User: A tyrosine in a loop beside a beta strand marks the site on this target, a DUF4242 domain-containing protein from an Actinomycetota bacterium.

Target: MGYYMLFQHSPGAASDTPLGIHVRKADVNALCVFSSGEAAATARDAAAPDYYMEAVTPDDVVSLAAIHGVDVVALDAYQAKPTTLVRTVDVVEALTS

Starting nanobody: QVQLQESGGGLVQAGGSLRLSCAASGSTSNIFVMGWYRQAPGKEREQVAGITRNGTTDYADSVKGRFTISRDNDTVYLQMNSLKPEDTAVYYCAAYVIYRGRPPTLDYYWGQGTQVTVSS

The two are predicted to dock like this:
Amino acid sequence: MGYYMLFQHSPGAASDTPLGIHVRKADVNALCVFSSGEAAATARDAAAPDYYMEAVTPDDVVSLAAIHGVDVVALDAYQAKPTTLVRTVDVVEALTS
Amino acid sequence: QVQLQESGGGLVQAGGSLRLSCAASGSTSNIFVMGWYRQAPGKEREQVAGITRNGTTDYADSVKGRFTISRDNDTVYLQMNSLKPEDTAVYYCAAYVIYRGRPPTLDYYWGQGTQVTVSS
């Protein structure tokens, strides 16, 4: 099963900015990760039309979370089904099982 | 601040139908998704169906072909046909709200639930 993220081109920055979301009830910032290209495309079209899609591994997600100071992942946001929150310490197991 | 009010639950025989309604009030302009969840005794709460503002729907596999979600502005409906005893649960309306920002903010609200009981 492959995973995807959305990135905004960030001219002048060391790396492009991954799409994030703030979850008010949990008071956390999360990186958006998608379990399919279709889910990522839906989110891009709905909320982030200037972002591009890139395939990622669970290890990539952990690295990006560390780079951006984020300890929670939002899996499949912007869909007709609820978003799942996964702590970054659990990402490798959660996304490979 | 969103308030959700469910109605339409009750007792019905297997094979029968019910229609649930959920009216959202308050600050409803940023509701992105409305939907229905259910929880049977001793089970985890599960999504039944969801619908986005633009009409995209999703259904749990267990209800596909039997249940239909629809939306009219800030009111969502769940038409439940061919009901089975396994559908017995408290049904909760939910609303997911996304506020713009960098990053955008997700919030969510639940109704108090309505009992659906399907007898054999």
């Amino acid at each position: 099963m492959g995973y995807y993220m959305l990135f905004q081109h960030s001219p002048g920055a060391a790396s492009d900015t991954p799409l994030g979301i703030h979850v008010r009830k949990a008071d956390v910032n999360a990186l958006c990760v998608f379990s399919s290209g279709e889910a990522a495309a839906t989110a891009r079209d709905a909320a982030a039309p200037d972002y591009y899609m890139e395939a990622v591994t669970p290890d990539d997600v952990v690295s990006l979370a560390a780079i951006h100071g984020v300890d929670v992942v939002a899996l499949d946001a912007y869909q007709a089904k609820p978003t799942t929150l996964v702590r970054t310490v659990d990402v490798v197991e959660a996304l490979t099982s | 601040q969103v308030q959700l009010q469910e109605s339409g639950g009750g007792l019905v025989q297997a094979g029968g139908s019910l229609r649930l309604s959920c009216a959202a009030s308050g600050s409803t302009s940023n509701i992105f998704v409305m939907g229905w969840y259910r929880q049977a005794p001793g089970k985890e709460r599960e999504q039944v169906a969801g619908i986005t503002r633009n009409g995209t729907t999703d259904y749990a596999d267990s209800v596909k072909g039997r249940f239909t979600i629809s939306r009219d502005n800030d009111t969502v409906y769940l038409q439940m046909n061919s009901l089975k005893p396994e559908d017995t649960a408290v049904y909760y309306c939910a609303a997911y709200v996304i506020y713009r920002g960098r990053p955008p903010t997700l919030d969510y609200y639940w109704g108090q639930g309505t009992q659906v009981t399907v007898s054999s």

How do the two meet?

Advisor: The nanobody's CDR3 runs along the target strand from Ile21 to Val23 and on to Arg24 and Lys25. CDR1, CDR2 and the framework meet the target loop from Tyr78 to Pro82. Numbering is sequential along each chain and follows no antibody scheme. All structures and outcomes here are computed predictions, untested by experiment.

User: The binder's Ile98, in CDR3, rests against the target's Tyr78. What does isoleucine 98 to tyrosine do?

Advisor: This mutant is expected to be a much stronger binder, and it becomes the best design so far. Tyr98 touches the target's Ile21, Ala77 and Tyr78 and hydrogen bonds to the Tyr78 backbone. The ring probably fills the space better while its hydroxyl anchors the loop.

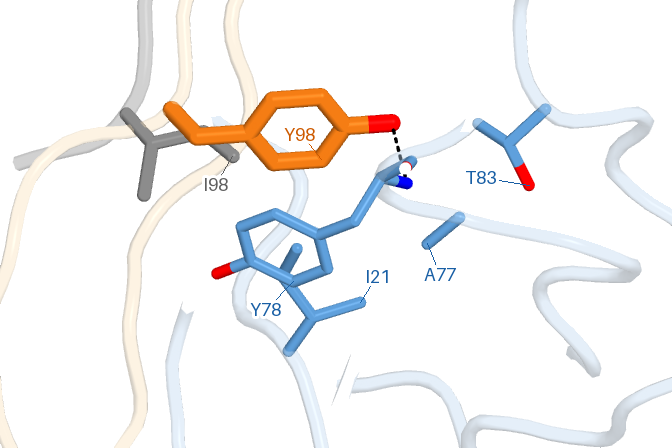
Isoleucine 98 to tyrosine, with the old side chain gray, the new one orange, and target Ile21, Ala77, Tyr78 and Thr83 blue. Each close-up shows one of several predicted models, with close polar atoms joined by dashes; the text counts only contacts that most of the models share.

User: Binder Asp107 forms salt bridges with the target's Arg24 and Lys25. What about aspartate 107 to isoleucine?

Advisor: The change is predicted to impair binding and is dropped. Isoleucine still lies against Arg24, but it cannot pair with either positive charge, which is the likely cost.

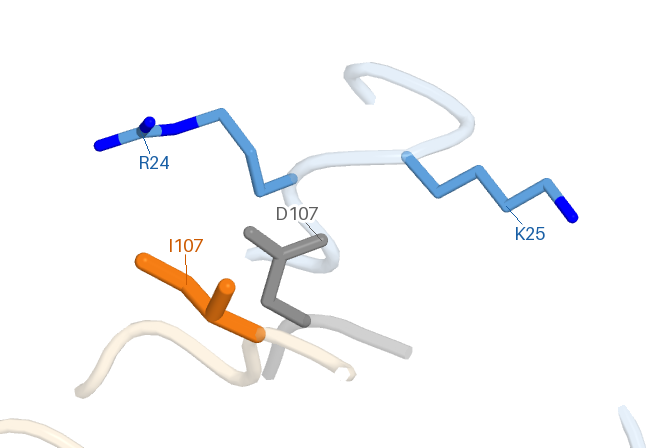
Aspartate 107 to isoleucine, beside target Arg24 and Lys25.

User: And tyrosine 98 to lysine, replacing the ring that meets target Ile21, Ala77 and Tyr78?

Advisor: That brings a large predicted loss, with no reliable placement of the binder. A flexible, charged chain presumably cannot reproduce the ring's packing and hydrogen bond.

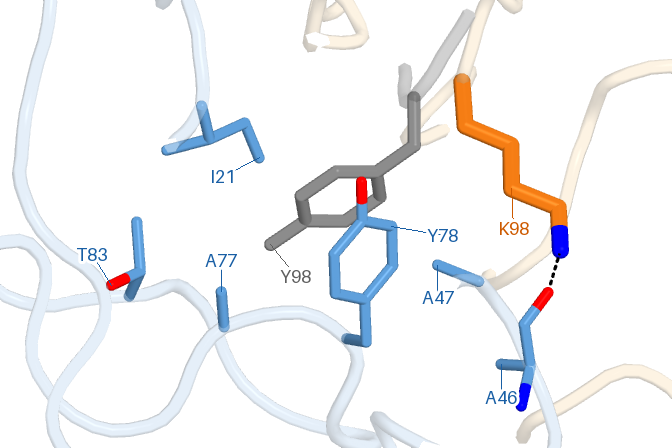
Tyrosine 98 to lysine, near target Ile21, Ala77 and Tyr78.

User: Suppose asparagine 54 to glycine comes with leucine 106 to tryptophan. Asn54, in CDR2, has no lasting contact. Leu106 touches target Ile21 and pairs its backbone with those of His22 and Arg24.

Advisor: Together they are predicted to improve binding, and both carry forward. Trp106 keeps the backbone bonds and spreads across the target's Ile21, Val23, Thr83 and Leu85, while Gly54 still has no steady partner. Covering that largely hydrophobic patch is a plausible reason, though neither change is tested alone.

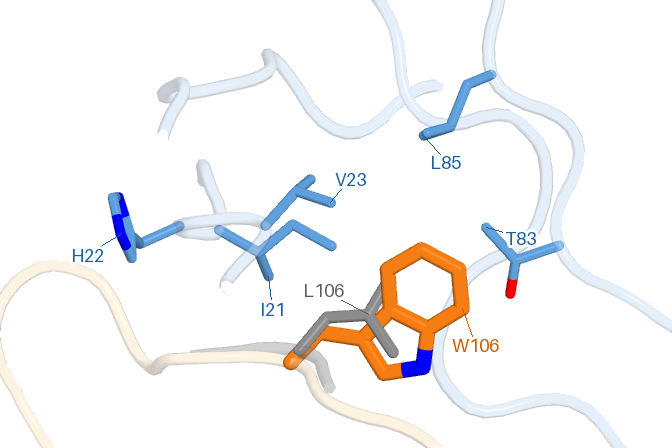
Leucine 106 to tryptophan, with target Ile21, His22, Val23, Thr83 and Leu85.

User: Binder Pro104 shares a backbone hydrogen bond with target His22, and binder Tyr108 meets target Lys25 through packing and a backbone bond. What of proline 104 to histidine plus tyrosine 108 to glutamine?

Advisor: A much weaker binder is expected, and no dependable complex emerges. Proline may hold CDR3 in shape, and the tyrosine may support the Lys25 contact, but their effects cannot be separated.

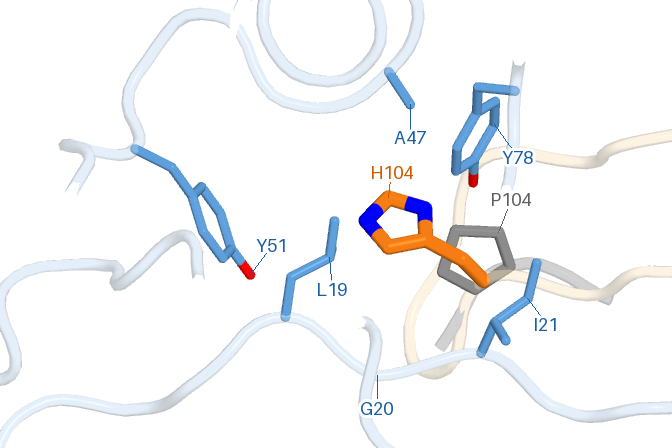
Proline 104 to histidine, near target Gly20, Ile21 and Tyr78.

User: In the best design so far, Tyr98 touches target Ala77 and Tyr78 and bonds to the latter's backbone. What happens on reverting tyrosine 98 to isoleucine?

Advisor: The predicted loss is large, and the binder's position becomes uncertain. Even with Trp106 present, the tyrosine's reach and hydrogen bond appear to matter.

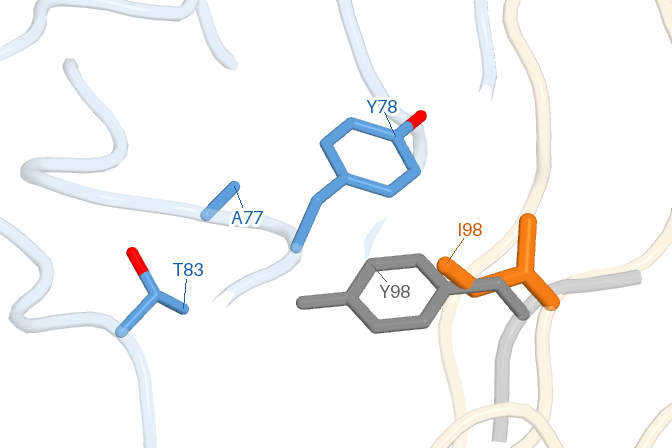
Tyrosine 98 to isoleucine, beside target Ala77, Tyr78 and Thr83.

User: How does aspartate 107 to alanine fare, at the position paired with target Arg24 and Lys25?

Advisor: It is predicted to impair binding severely, leaving no trustworthy arrangement to inspect. Alanine lacks the charge and offers less packing surface than isoleucine, so both shortcomings may count.

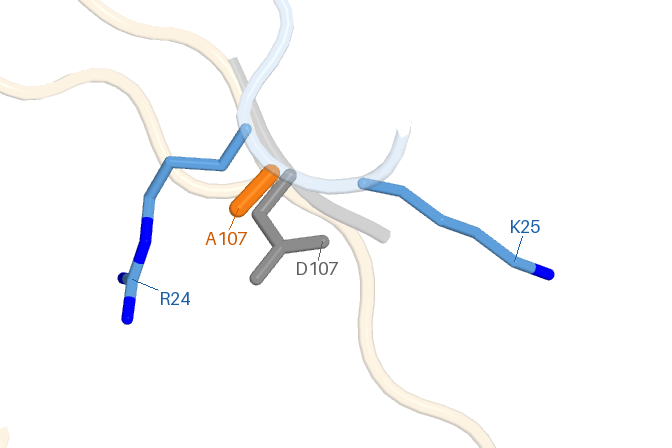
Aspartate 107 to alanine, with target Arg24 and Lys25.

User: Take tryptophan 106 to asparagine with tyrosine 108 to phenylalanine. The tryptophan covers target Ile21, Val23, Thr83 and Leu85, and the tyrosine lies against Lys25.

Advisor: This mutant is expected to bind far more weakly, and its contacts cannot be assigned with confidence. A small polar side chain would probably leave the hydrophobic patch uncovered, although the missing hydroxyl at 108 could contribute.

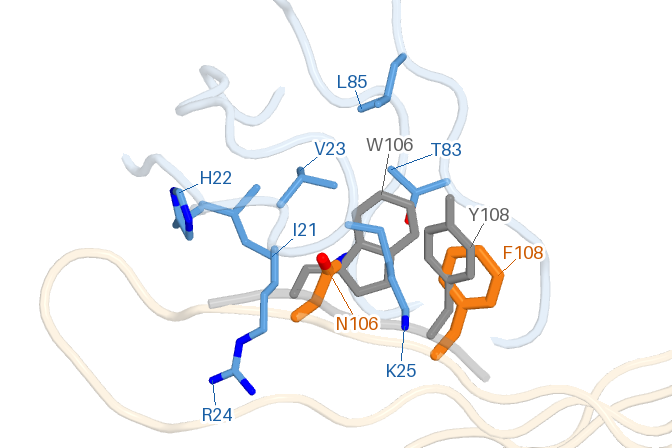
Tryptophan 106 to asparagine and tyrosine 108 to phenylalanine, with target Ile21 through Lys25, Thr83 and Leu85.

User: In CDR2, Thr52 sits against the target's Ala80. What follows from threonine 52 to histidine?

Advisor: A predicted loss, so threonine stays. Histidine gains a hydrogen bond to the backbone of target Tyr78 but gives up the Ala80 contact. The compact side chain's fit seems worth more than the new bond.

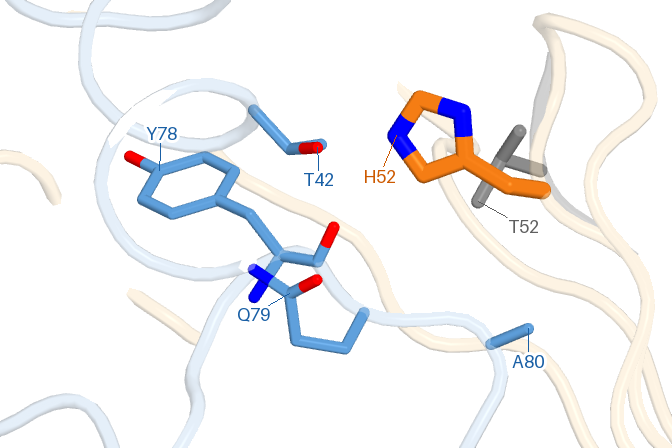
Threonine 52 to histidine, near target Tyr78, Gln79 and Ala80.

User: Asp58, also in CDR2, touches target Ala80 and Lys81. What about aspartate 58 to methionine?

Advisor: Binding is predicted to suffer greatly. Methionine keeps only the Lys81 contact, and the binder's Gln47 comes away from target Pro82. Removing a negative charge near the lysine may be responsible, although no salt bridge is modelled there.

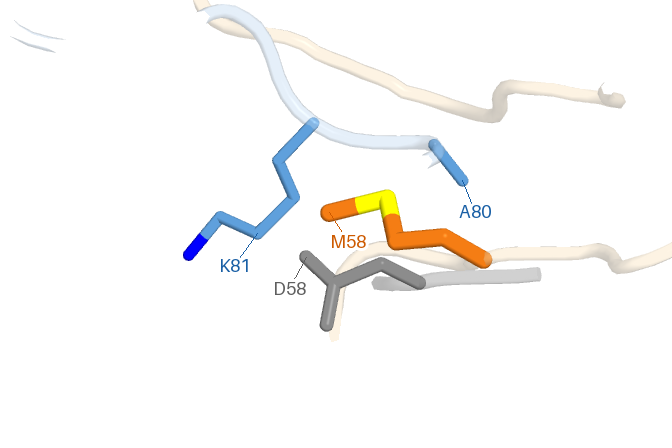
Aspartate 58 to methionine, beside target Ala80 and Lys81.

User: What if aspartate 107 to tyrosine accompanies tyrosine 108 to phenylalanine? The old pair meets target Arg24 and Lys25.

Advisor: The result is a large predicted loss, without a convincing bound structure. It fits the idea that position 107 needs its charge, though the phenylalanine's share is unknown.

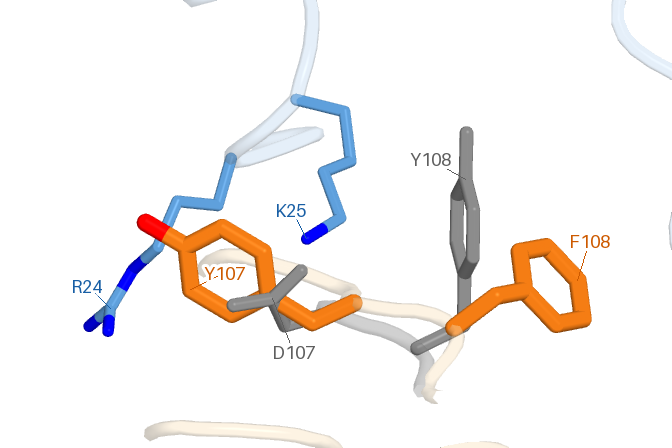
Aspartate 107 to tyrosine and tyrosine 108 to phenylalanine, overlaid on the earlier design's pose by target Arg24 and Lys25.

User: Val33 in CDR1 contacts target Ala80. How about valine 33 to isoleucine?

Advisor: That is expected to give a much weaker binder. Isoleucine touches both Ala80 and Lys81, but the framework's Tyr37 and Gln47 lose target Pro82, and binder Phe32 loses target Ala46. Although binder Tyr96 picks up Pro82, the extra bulk probably nudges the partners out of their close fit.

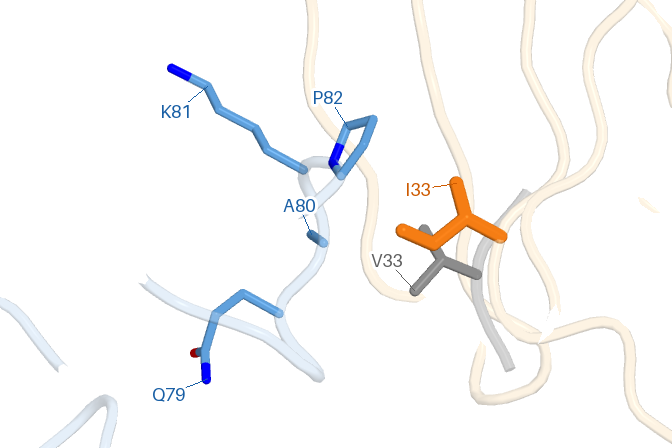
Valine 33 to isoleucine, with target Gln79 through Pro82.

User: Consider aspartate 58 to methionine with tyrosine 98 to methionine. The aspartate meets target Ala80 and Lys81, and the tyrosine Ala77 and Tyr78.

Advisor: The pair is predicted to impair binding heavily, and the binder finds no clear position. Met58 is already unfavorable alone, so this says little about Met98, which cannot supply a hydroxyl.

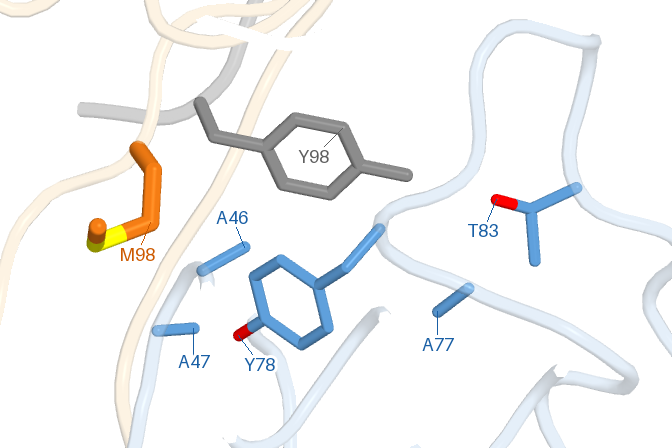
Tyrosine 98 to methionine, near target Ala77, Tyr78 and Thr83.

User: And aspartate 58 to glutamate, at that same contact with target Ala80 and Lys81?

Advisor: Predicted binding is essentially unchanged, and the best design so far keeps aspartate. Glutamate holds both contacts, suggesting that charge matters more here than exact length.

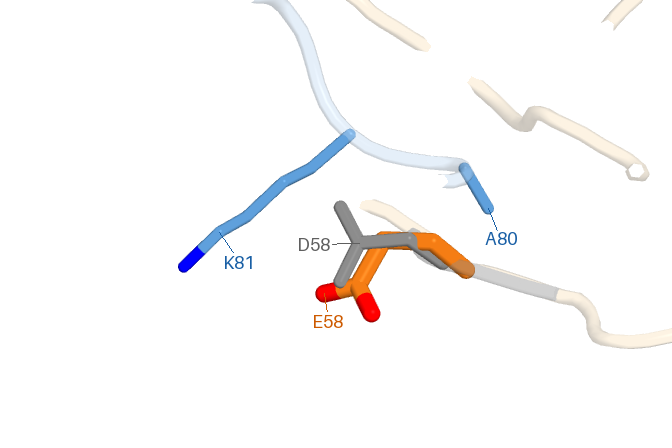
Aspartate 58 to glutamate, beside target Ala80 and Lys81.

User: What about aspartate 58 to asparagine with tyrosine 108 to leucine? The first sits by target Ala80 and Lys81, the second by Lys25.

Advisor: A far weaker binder is expected, with a complex too uncertain to read. Asparagine keeps roughly aspartate's shape without its charge, so the result agrees with a preference for an acid, but losing the ring at 108 could also explain it.

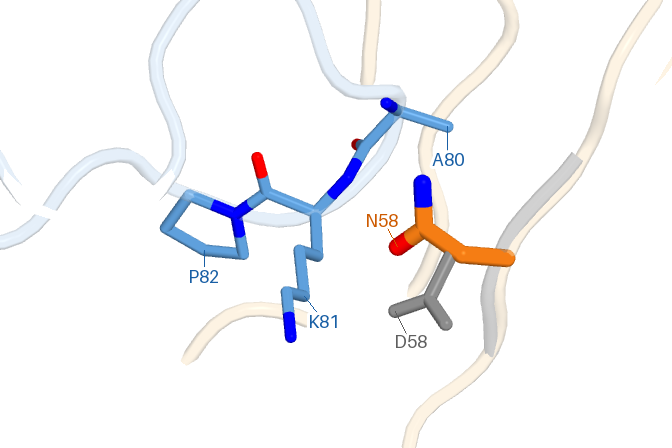
Aspartate 58 to asparagine, overlaid on the earlier design's pose by target Ala80, Lys81 and Pro82.

User: Tyr96 in CDR3 only grazes the target's Pro82 and Thr83. What does tyrosine 96 to glutamate do?

Advisor: It gives a predicted gain and joins the best design so far. Glu96 hydrogen bonds to both the backbone and side chain of Thr83. Elsewhere, binder Phe32 reaches target Gln79, and binder Thr105 bonds to target His22. The carboxylate apparently satisfies polar groups that the ring leaves unused.

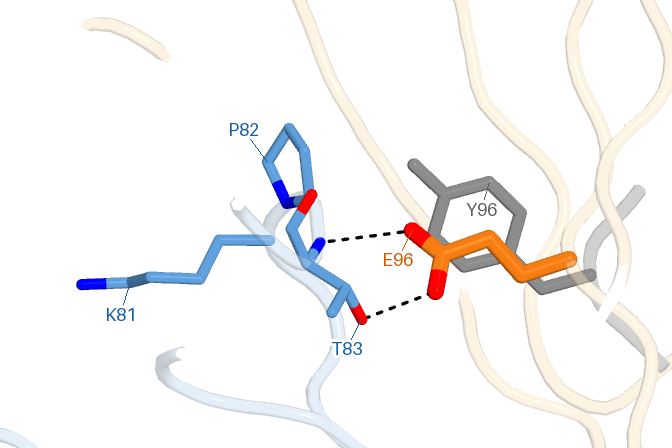
Tyrosine 96 to glutamate, with target Lys81, Pro82 and Thr83.

User: Phe32 in CDR1 now lies against target Ala46, Tyr78 and Gln79. How does phenylalanine 32 to leucine compare?

Advisor: It is predicted to impair binding, so phenylalanine stays. Leucine retains only Tyr78, probably because it lacks the ring's span. A new hydrogen bond from binder Gln47 to the backbone of target Ala80 does not appear to compensate.

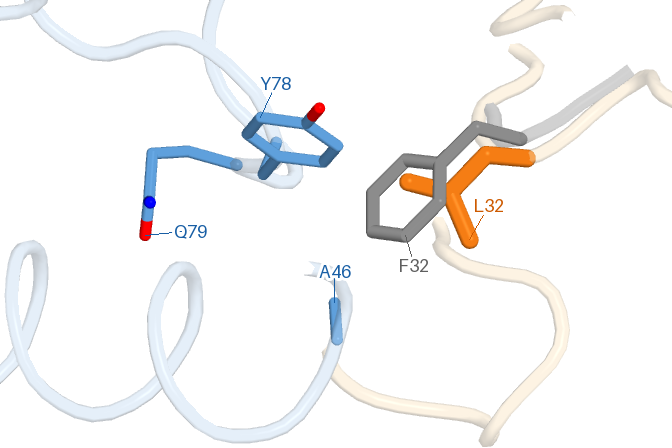
Phenylalanine 32 to leucine, beside target Ala46, Tyr78 and Gln79.

User: Which design comes out best overall?

Advisor: The one combining isoleucine 98 to tyrosine, asparagine 54 to glycine, leucine 106 to tryptophan and tyrosine 96 to glutamate. It is expected to be a much stronger binder than the starting nanobody, and its interface is modelled with confidence.

Final design: QVQLQESGGGLVQAGGSLRLSCAASGSTSNIFVMGWYRQAPGKEREQVAGITRGGTTDYADSVKGRFTISRDNDTVYLQMNSLKPEDTAVYYCAAEVYYRGRPPTWDYYWGQGTQVTVSS

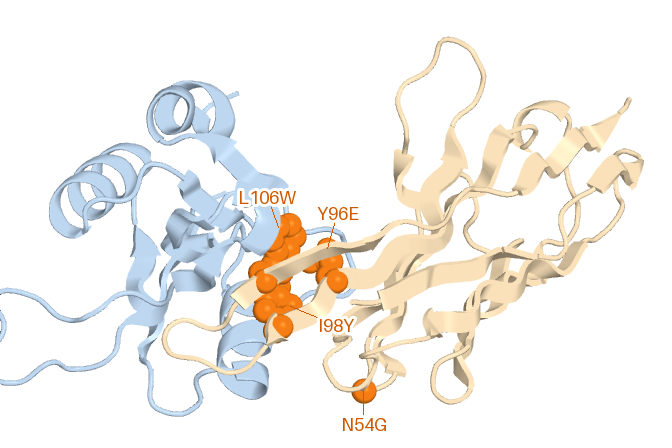
The whole final complex, with the target pale blue, the binder pale orange and side chains that differ from the start as orange spheres.

User: So what does this target want from a binder?

Advisor: The predictions favor a CDR3 whose backbone pairs with the target's His22 and Arg24. Around that pairing, they favor tyrosine at 98 to bond to the target's Tyr78 backbone, glutamate at 96 to engage Thr83, and aspartate at 107 to meet Arg24 and Lys25. Tryptophan at 106 appears to suit the hydrophobic patch, though its predicted gain comes together with Gly54.

Along the target loop, they favor the binder's broad Phe32 ring, compact Val33 and Thr52 against target Ala80, and an acid at 58 near target Lys81. They argue against neutralizing binder positions 58 or 107, giving up the rings at 32 or 98, and adding bulk at 33 or 52, even when it creates a new contact. The binder's Pro104 and Tyr108 are sensible to keep, although the evidence for them comes only from paired changes.